The surface this nanobody covers on the chaperone modulatory protein CbpM, from Betaproteobacteria, is mostly helical, with a short loop at one edge. Every structure and outcome here comes from prediction, and none has been measured.

Target: MSRTPSTVVCEAVELIEGDALSVEQLARLCGVAPQWVLARVRDELLSATWRGGVCTFSATTVWRAQQMAAIERQFDADPALAALVADLSEELQRLRAELAYCRARGL

Starting nanobody: QVQLQESGGGLVQAGGSLRLSCKASGIIFRNFQFTWYRQAPGKERELVALITNGGTDATVDSVKGRFTISRDNVQNTVYLEMNNLKPEDTAVYYCNAHDGYEGLDYWGQGTQVTVSS

A model of the two together, with the target as the first chain:
Amino acid sequence: MSRTPSTVVCEAVELIEGDALSVEQLARLCGVAPQWVLARVRDELLSATWRGGVCTFSATTVWRAQQMAAIERQFDADPALAALVADLSEELQRLRAELAYCRARGL
Amino acid sequence: QVQLQESGGGLVQAGGSLRLSCKASGIIFRNFQFTWYRQAPGKERELVALITNGGTDATVDSVKGRFTISRDNVQNTVYLEMNNLKPEDTAVYYCNAHDGYEGLDYWGQGTQVTVSS
């Protein structure tokens, strides 16, 4: 599936969240080929910041990418399944944070 | 009580070296990814270096070859070795610890690094 880029330009988002890791660095951190990373970005399974045609990643993306790579490797899972597991893990962490907040207020 | 204590900052001349330390307590250290960020006055905080819980590391291009991140899982300490320092490296450096499985994210108070010409 190909996408024509919209008129929305990602350059409006500065390096506020530390989006400075390269494709090569993320690939090395995850033990995968750079093409693995690019394919997952193309398929919208990993988020990237685009600056002048250069793809960069935040520190939080490292955790998600490592989890996806491990799931694919451990279970021979297709990329969409690995991404679903990552999505569920992230949602679980969000819900745990909300629960902790609710408990603190109930004190 | 979770605590990240940065140390090792200070004033240094250009071309000099500093070693920052981030001592962690109250966490299962080996489970955490650690990141150094820095923030110069009037600028946004930026990523400097990262080391995974498995010990694989990366540094951003602006400091590549000059800065090295490492971790000591026995001493529960993360290091940032900074060599060939430049005035543009002047910033407050922050240690961040993140465990995505538990949704835990902790920050230190920061240590000032000032590089003079």

Residues are numbered sequentially along each chain, not by an antibody scheme. Replacements are always in the nanobody, and the residues it touches are the target's. Each mutant is made from and compared with the reference, the best design so far.

## Mutant 1

Problem: In CDR3, His98 rests against the target's Trp63, and Gly103 makes a backbone hydrogen bond to Gln93. How does H98Y+G103E fare?

Solution: It underperforms in silico. No reliable binding arrangement emerges, so contacts cannot explain why.

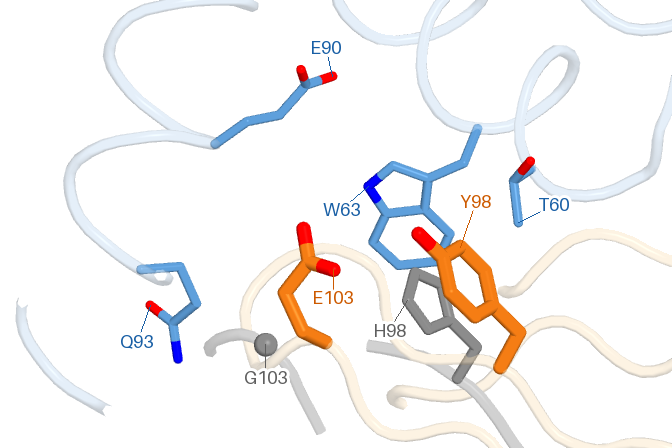
H98Y+G103E near Trp63, Glu90 and Gln93, with old side chains gray, new ones orange and target residues blue. In every panel, a dashed line is a polar contact in that particular model; the discussion ignores those that don't recur across predictions.

## Mutant 2

Problem: Gln33 in CDR1 touches Trp63 and hydrogen-bonds to the Ala59 backbone, while Glu102 in CDR3 grazes Gln93 and Arg96. What does Q33N+E102V do?

Solution: It brings a predicted gain and becomes the reference. Asn33 keeps Trp63 and bonds to Gln66 instead, while Val102 only brushes Ser89 and Arg96. The nanobody's Leu50 and Thr52 reach Trp63 as Tyr101 leaves it. The shorter amide may fit better, though neither replacement is tested alone.

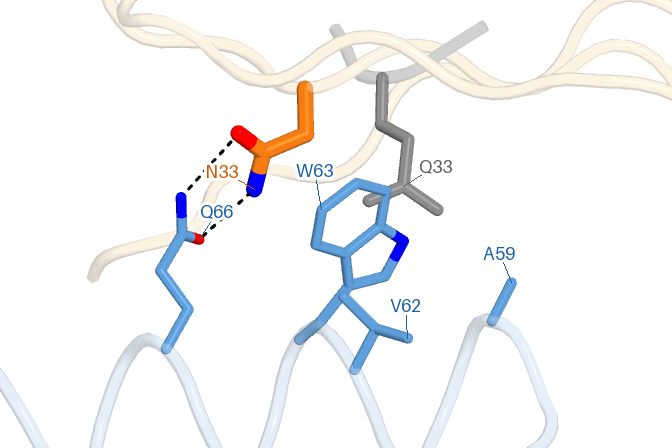
Q33N beside Ala59, Val62, Trp63 and Gln66.

## Mutant 3

Problem: Asn33 and His98 both touch Trp63, and Asn33 bonds to Gln66. What follows from N33S+H98M?

Solution: The predicted loss is large, and the complex cannot be modelled with confidence. Removing both an amide and a ring beside Trp63 may cost too much.

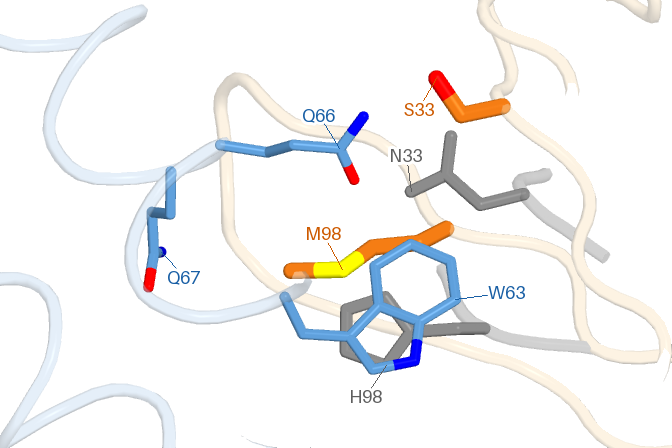
N33S+H98M near Trp63, Gln66 and Gln67.

## Mutant 4

Problem: Leu50 in CDR2 lies against Leu21, Leu29, Ala59 and Trp63, while Val102 brushes Ser89 and Arg96. How does L50I+V102R compare?

Solution: It outperforms the reference in silico and takes its place, carrying N33 and the new pair forward. Ile50 adds Val62 to its contacts, and Arg102 bonds to Arg96 through the backbone. Elsewhere in CDR3, Gly100 gains a backbone bond to Ser89, and Tyr101 meets Gln67 and Ile71. Isoleucine's earlier branching may suit the hydrophobic patch, but the CDR3 changes could matter as much.

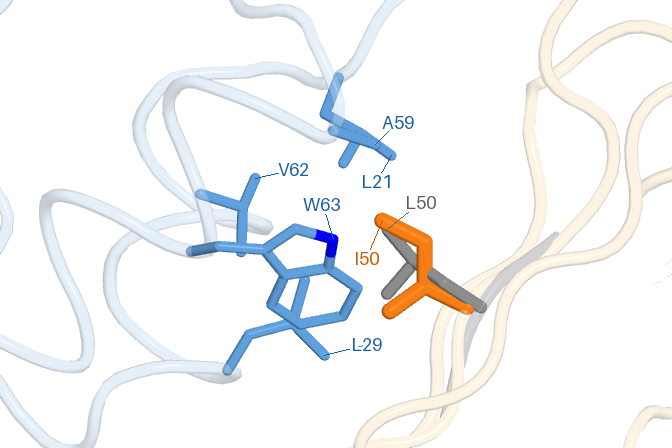
L50I among Leu21, Leu29, Ala59, Val62 and Trp63.

## Mutant 5

Problem: Ile50 covers that patch, and Asp99 in CDR3 has no lasting target contact. What happens with I50L+D99Y?

Solution: The calculation strongly disfavors it and finds no dependable placement. Earlier designs dock with Leu50, so suspicion falls on Tyr99, which might disturb the loop's shape.

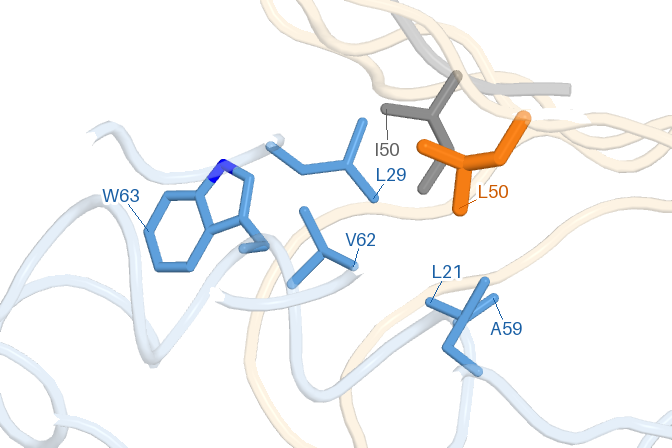
I50L among Leu21, Leu29, Ala59, Val62 and Trp63.

## Mutant 6

Problem: Asn33 engages Trp63 and Gln66, and Ala58 in CDR2 touches Leu29. What comes of N33Q+A58I?

Solution: A large loss is predicted. Gln33 keeps both partners and Ile58 adds Leu21 and Gln25, but the nanobody shifts. Ile50 loses Ala59 and Trp63, and Asn53 in CDR2 loses its hydrogen bond to Gln66. The added bulk may pry the surfaces apart.

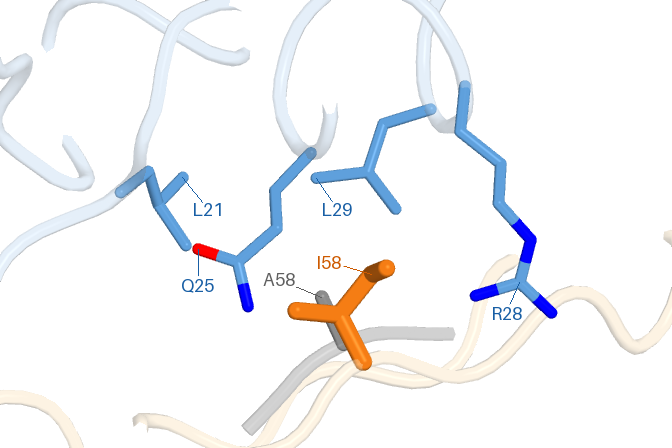
A58I beside Leu21, Gln25, Arg28 and Leu29.

## Mutant 7

Problem: Thr35 in CDR1 skims Ala59 and Trp63, and Ala58 touches Leu29. How does T35V+A58F perform?

Solution: It underperforms badly in silico. Val35 meets Trp63 and Phe58 reaches Leu21, Gln25 and Leu29. However, Ile50 loses Leu21 and Ala59, and framework Leu47 loses Leu21. A large residue at 58 again appears to displace its neighbors.

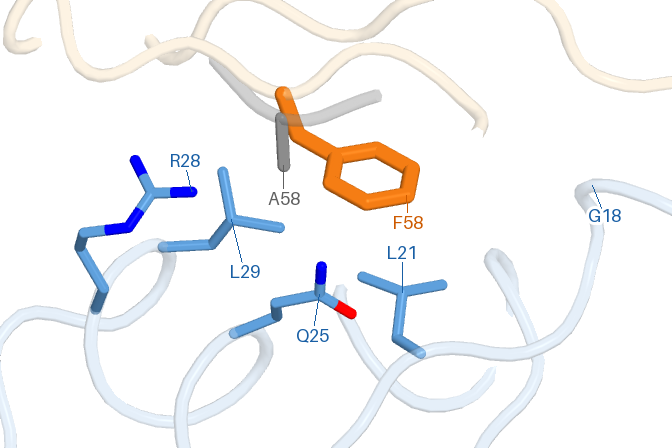
A58F beside Leu21, Gln25, Arg28 and Leu29.

## Mutant 8

Problem: In CDR3, Gly100 bonds to Ser89 through the backbone, and Leu104 leans on Arg96. What is the effect of G100H+L104Q?

Solution: The calculation disfavors it. His100 lies against Trp63, Gln66 and Gln67 without the Ser89 bond, Gln104 hardly reaches Arg96, and Tyr101 loses Gln67. The loop may need glycine's compactness, leucine's nonpolar surface, or both.

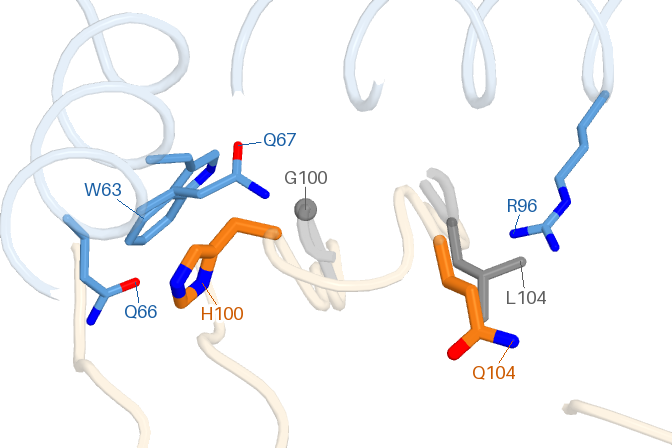
G100H+L104Q with Trp63, Gln66, Gln67 and Arg96.

## Mutant 9

Problem: Asn33 engages Trp63 and Gln66, while Gly103 lightly contacts Ser89, Leu92, Gln93 and Arg96. What does N33Y+G103Y give?

Solution: It gives a large predicted loss. Tyr33 retains both partners, and Tyr103 spreads over Gln67, Ser89, Glu90 and Gln93. Yet the hydrogen bonds from the nanobody's Asn53 and Gly100 disappear, suggesting that the rings crowd the interface.

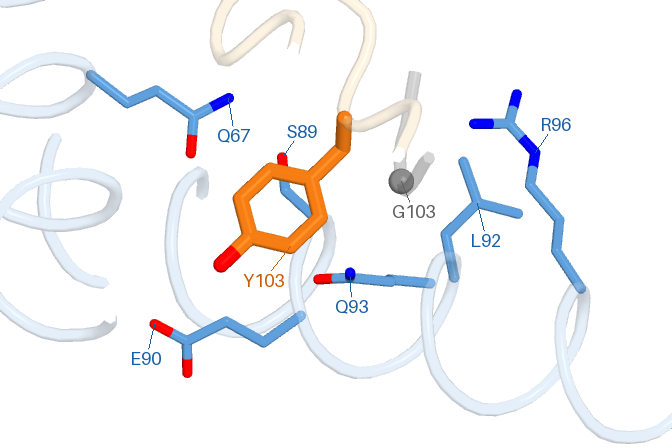
G103Y near Gln67, Ser89, Glu90 and Gln93.

## Mutant 10

Problem: Tyr101 rests on Gln67 and Ile71, and Arg102 has its backbone bond to Arg96. Where does Y101N+R102P stand?

Solution: It underperforms in silico. Asn101 finds no stable partner, and Pro102 merely grazes Ser89 and Arg96. Gly103 gains a backbone bond to Gln93, but Gly100 loses Ser89. The missing ring and proline's restricted backbone are both plausible causes.

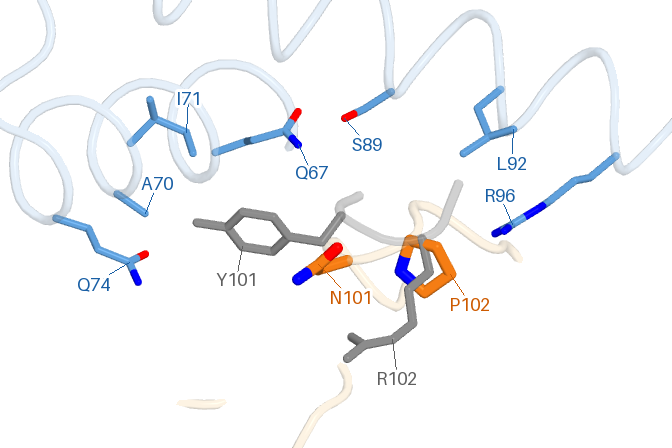
Y101N+R102P near Gln67, Ile71, Ser89 and Arg96.

## Mutant 11

Problem: Asn33 bonds to Gln66 beside Trp63, and Ile50 spans the hydrophobic patch. What results from N33Y+I50L?

Solution: It is heavily disfavored by the calculation. The nanobody moves, Tyr33 touches Trp63 without bonding to Gln66, and Leu50 keeps only Leu29 and Ala59. Tyrosine may be too large here, since leucine covers more of the patch when paired with Asn33.

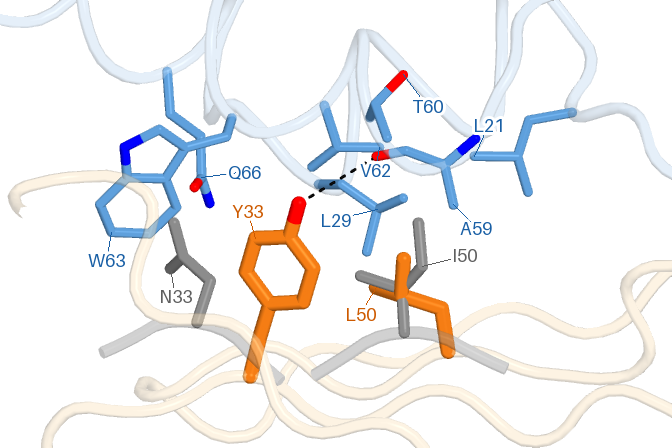
N33Y+I50L near Leu29, Ala59, Trp63 and Gln66.

## Mutant 12

Problem: Ile50 sits on the patch, and Asp57 in CDR2 forms a backbone hydrogen bond with Arg28. How does I50L+D57Y turn out?

Solution: The result is a predicted loss. Leu50 gives up only Val62, while Tyr57 lacks the Arg28 bond and just skims Leu29. Either could be responsible, and losing a negative charge near arginine may contribute.

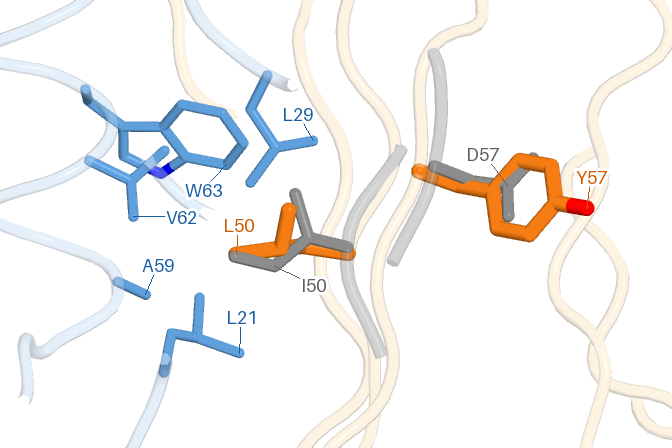
I50L among Leu21, Leu29, Ala59, Val62 and Trp63.

## Mutant 13

Problem: Ile50 has nonpolar partners, and Gly103 lies lightly along the helix bearing Ser89 and Gln93. What about I50Q+G103L?

Solution: It falls far below the reference in silico. In a shifted complex, Gln50 bonds to Gln66 and retains only Leu29 from the patch, while Leu103 meets Gln67 and Ser89. Asn33 loses both its partners. A polar amide probably suits the patch poorly.

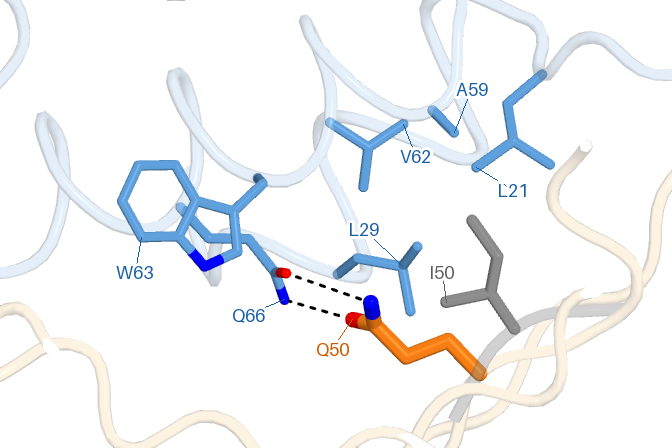
I50Q near Leu21, Leu29, Trp63 and Gln66.

## Mutant 14

Problem: Asn33 touches Trp63 and bonds to Gln66, and Gly100 bonds to Ser89. How is N33D+G100R judged?

Solution: The calculation disfavors it by a wide margin. Asp33 scarcely reaches Gln66, Arg100 lies against Ala70, and Ile50 loses Leu21 and Ala59. Aspartate lacks asparagine's hydrogen-bond donor, and arginine may not fit where glycine does.

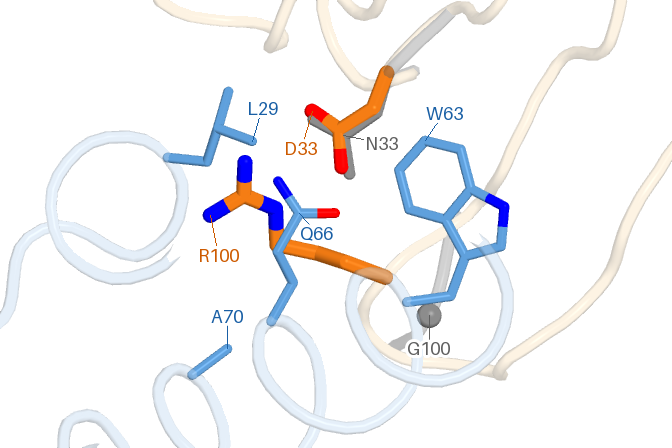
N33D+G100R near Trp63, Gln66 and Ala70, with the old binder laid onto the new pose.

## Mutant 15

Problem: Thr35 skims Ala59 and Trp63, both of which Ile50 also contacts. What does T35N+I50F yield?

Solution: It yields a large predicted loss, with no trustworthy model of the complex. Phenylalanine may overfill the space, but there are no contacts to confirm this.

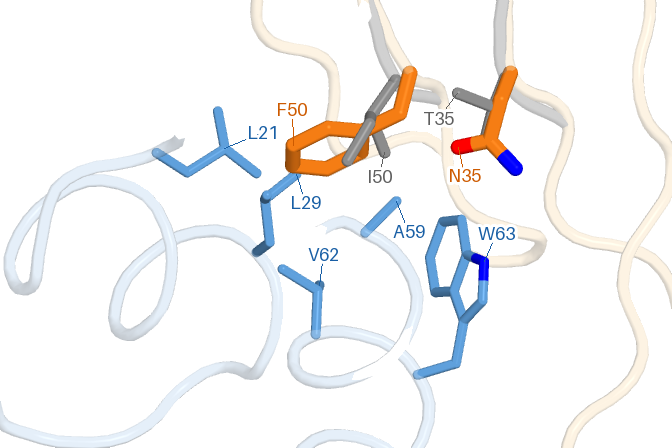
T35N+I50F near Leu29, Ala59 and Trp63, with the variant laid onto the earlier design's pose.

## Mutant 16

Problem: Asn33 engages Trp63 and Gln66, and Gly103 only grazes its helix. How does N33M+G103I do?

Solution: It underperforms sharply in silico. Met33 touches Val62, Trp63 and Gln66 without a hydrogen bond, and Ile103 presses on Ser89, Leu92 and Gln93. The nanobody shifts, and its Asn53 and Gly100 lose their bonds. The extra nonpolar contact apparently fails to compensate.

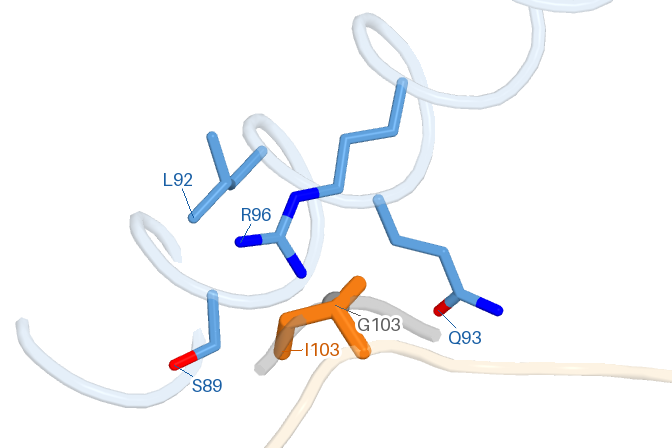
G103I beside Ser89, Leu92, Gln93 and Arg96.

## What the target wants

The best design is mutant 4, Q33N+L50I+E102R relative to the start, which it far outperforms in silico with a confidently predicted interface.

Final nanobody: QVQLQESGGGLVQAGGSLRLSCKASGIIFRNFNFTWYRQAPGKERELVAIITNGGTDATVDSVKGRFTISRDNVQNTVYLEMNNLKPEDTAVYYCNAHDGYRGLDYWGQGTQVTVSS

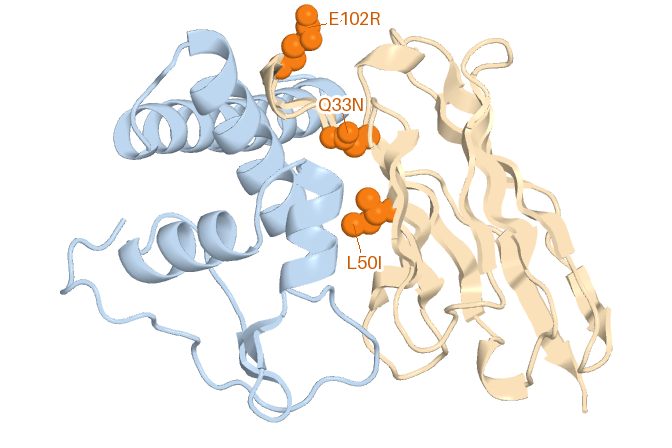
The final complex, with the target pale blue, the binder pale orange and side chains that differ from the start as orange spheres.

Because replacements come in pairs, preferences at single positions are inferences. The predictions favor a branched aliphatic residue, Ile50, on the target's patch of Leu21, Leu29, Ala59, Val62 and Trp63. Beside it they favor a short neutral amide, Asn33, which joins His98 against Trp63 and Asn53 in bonding to Gln66. At the patch's edge, they favor a small Ala58 between Asp57 and Thr59, which make backbone bonds to the target's Arg28 and Gln25.

In CDR3, the calculation favors glycine at 100 and 103, an aromatic Tyr101 against Gln67 and Ile71, and Arg102 and Leu104 at the target's Arg96. It disfavors mutants with bulk at 58, 100 or 103, a polar or aromatic residue at 50, or a substitute for Asn33. New contacts tend to accompany a predicted loss when they cost coverage of the patch or existing hydrogen bonds.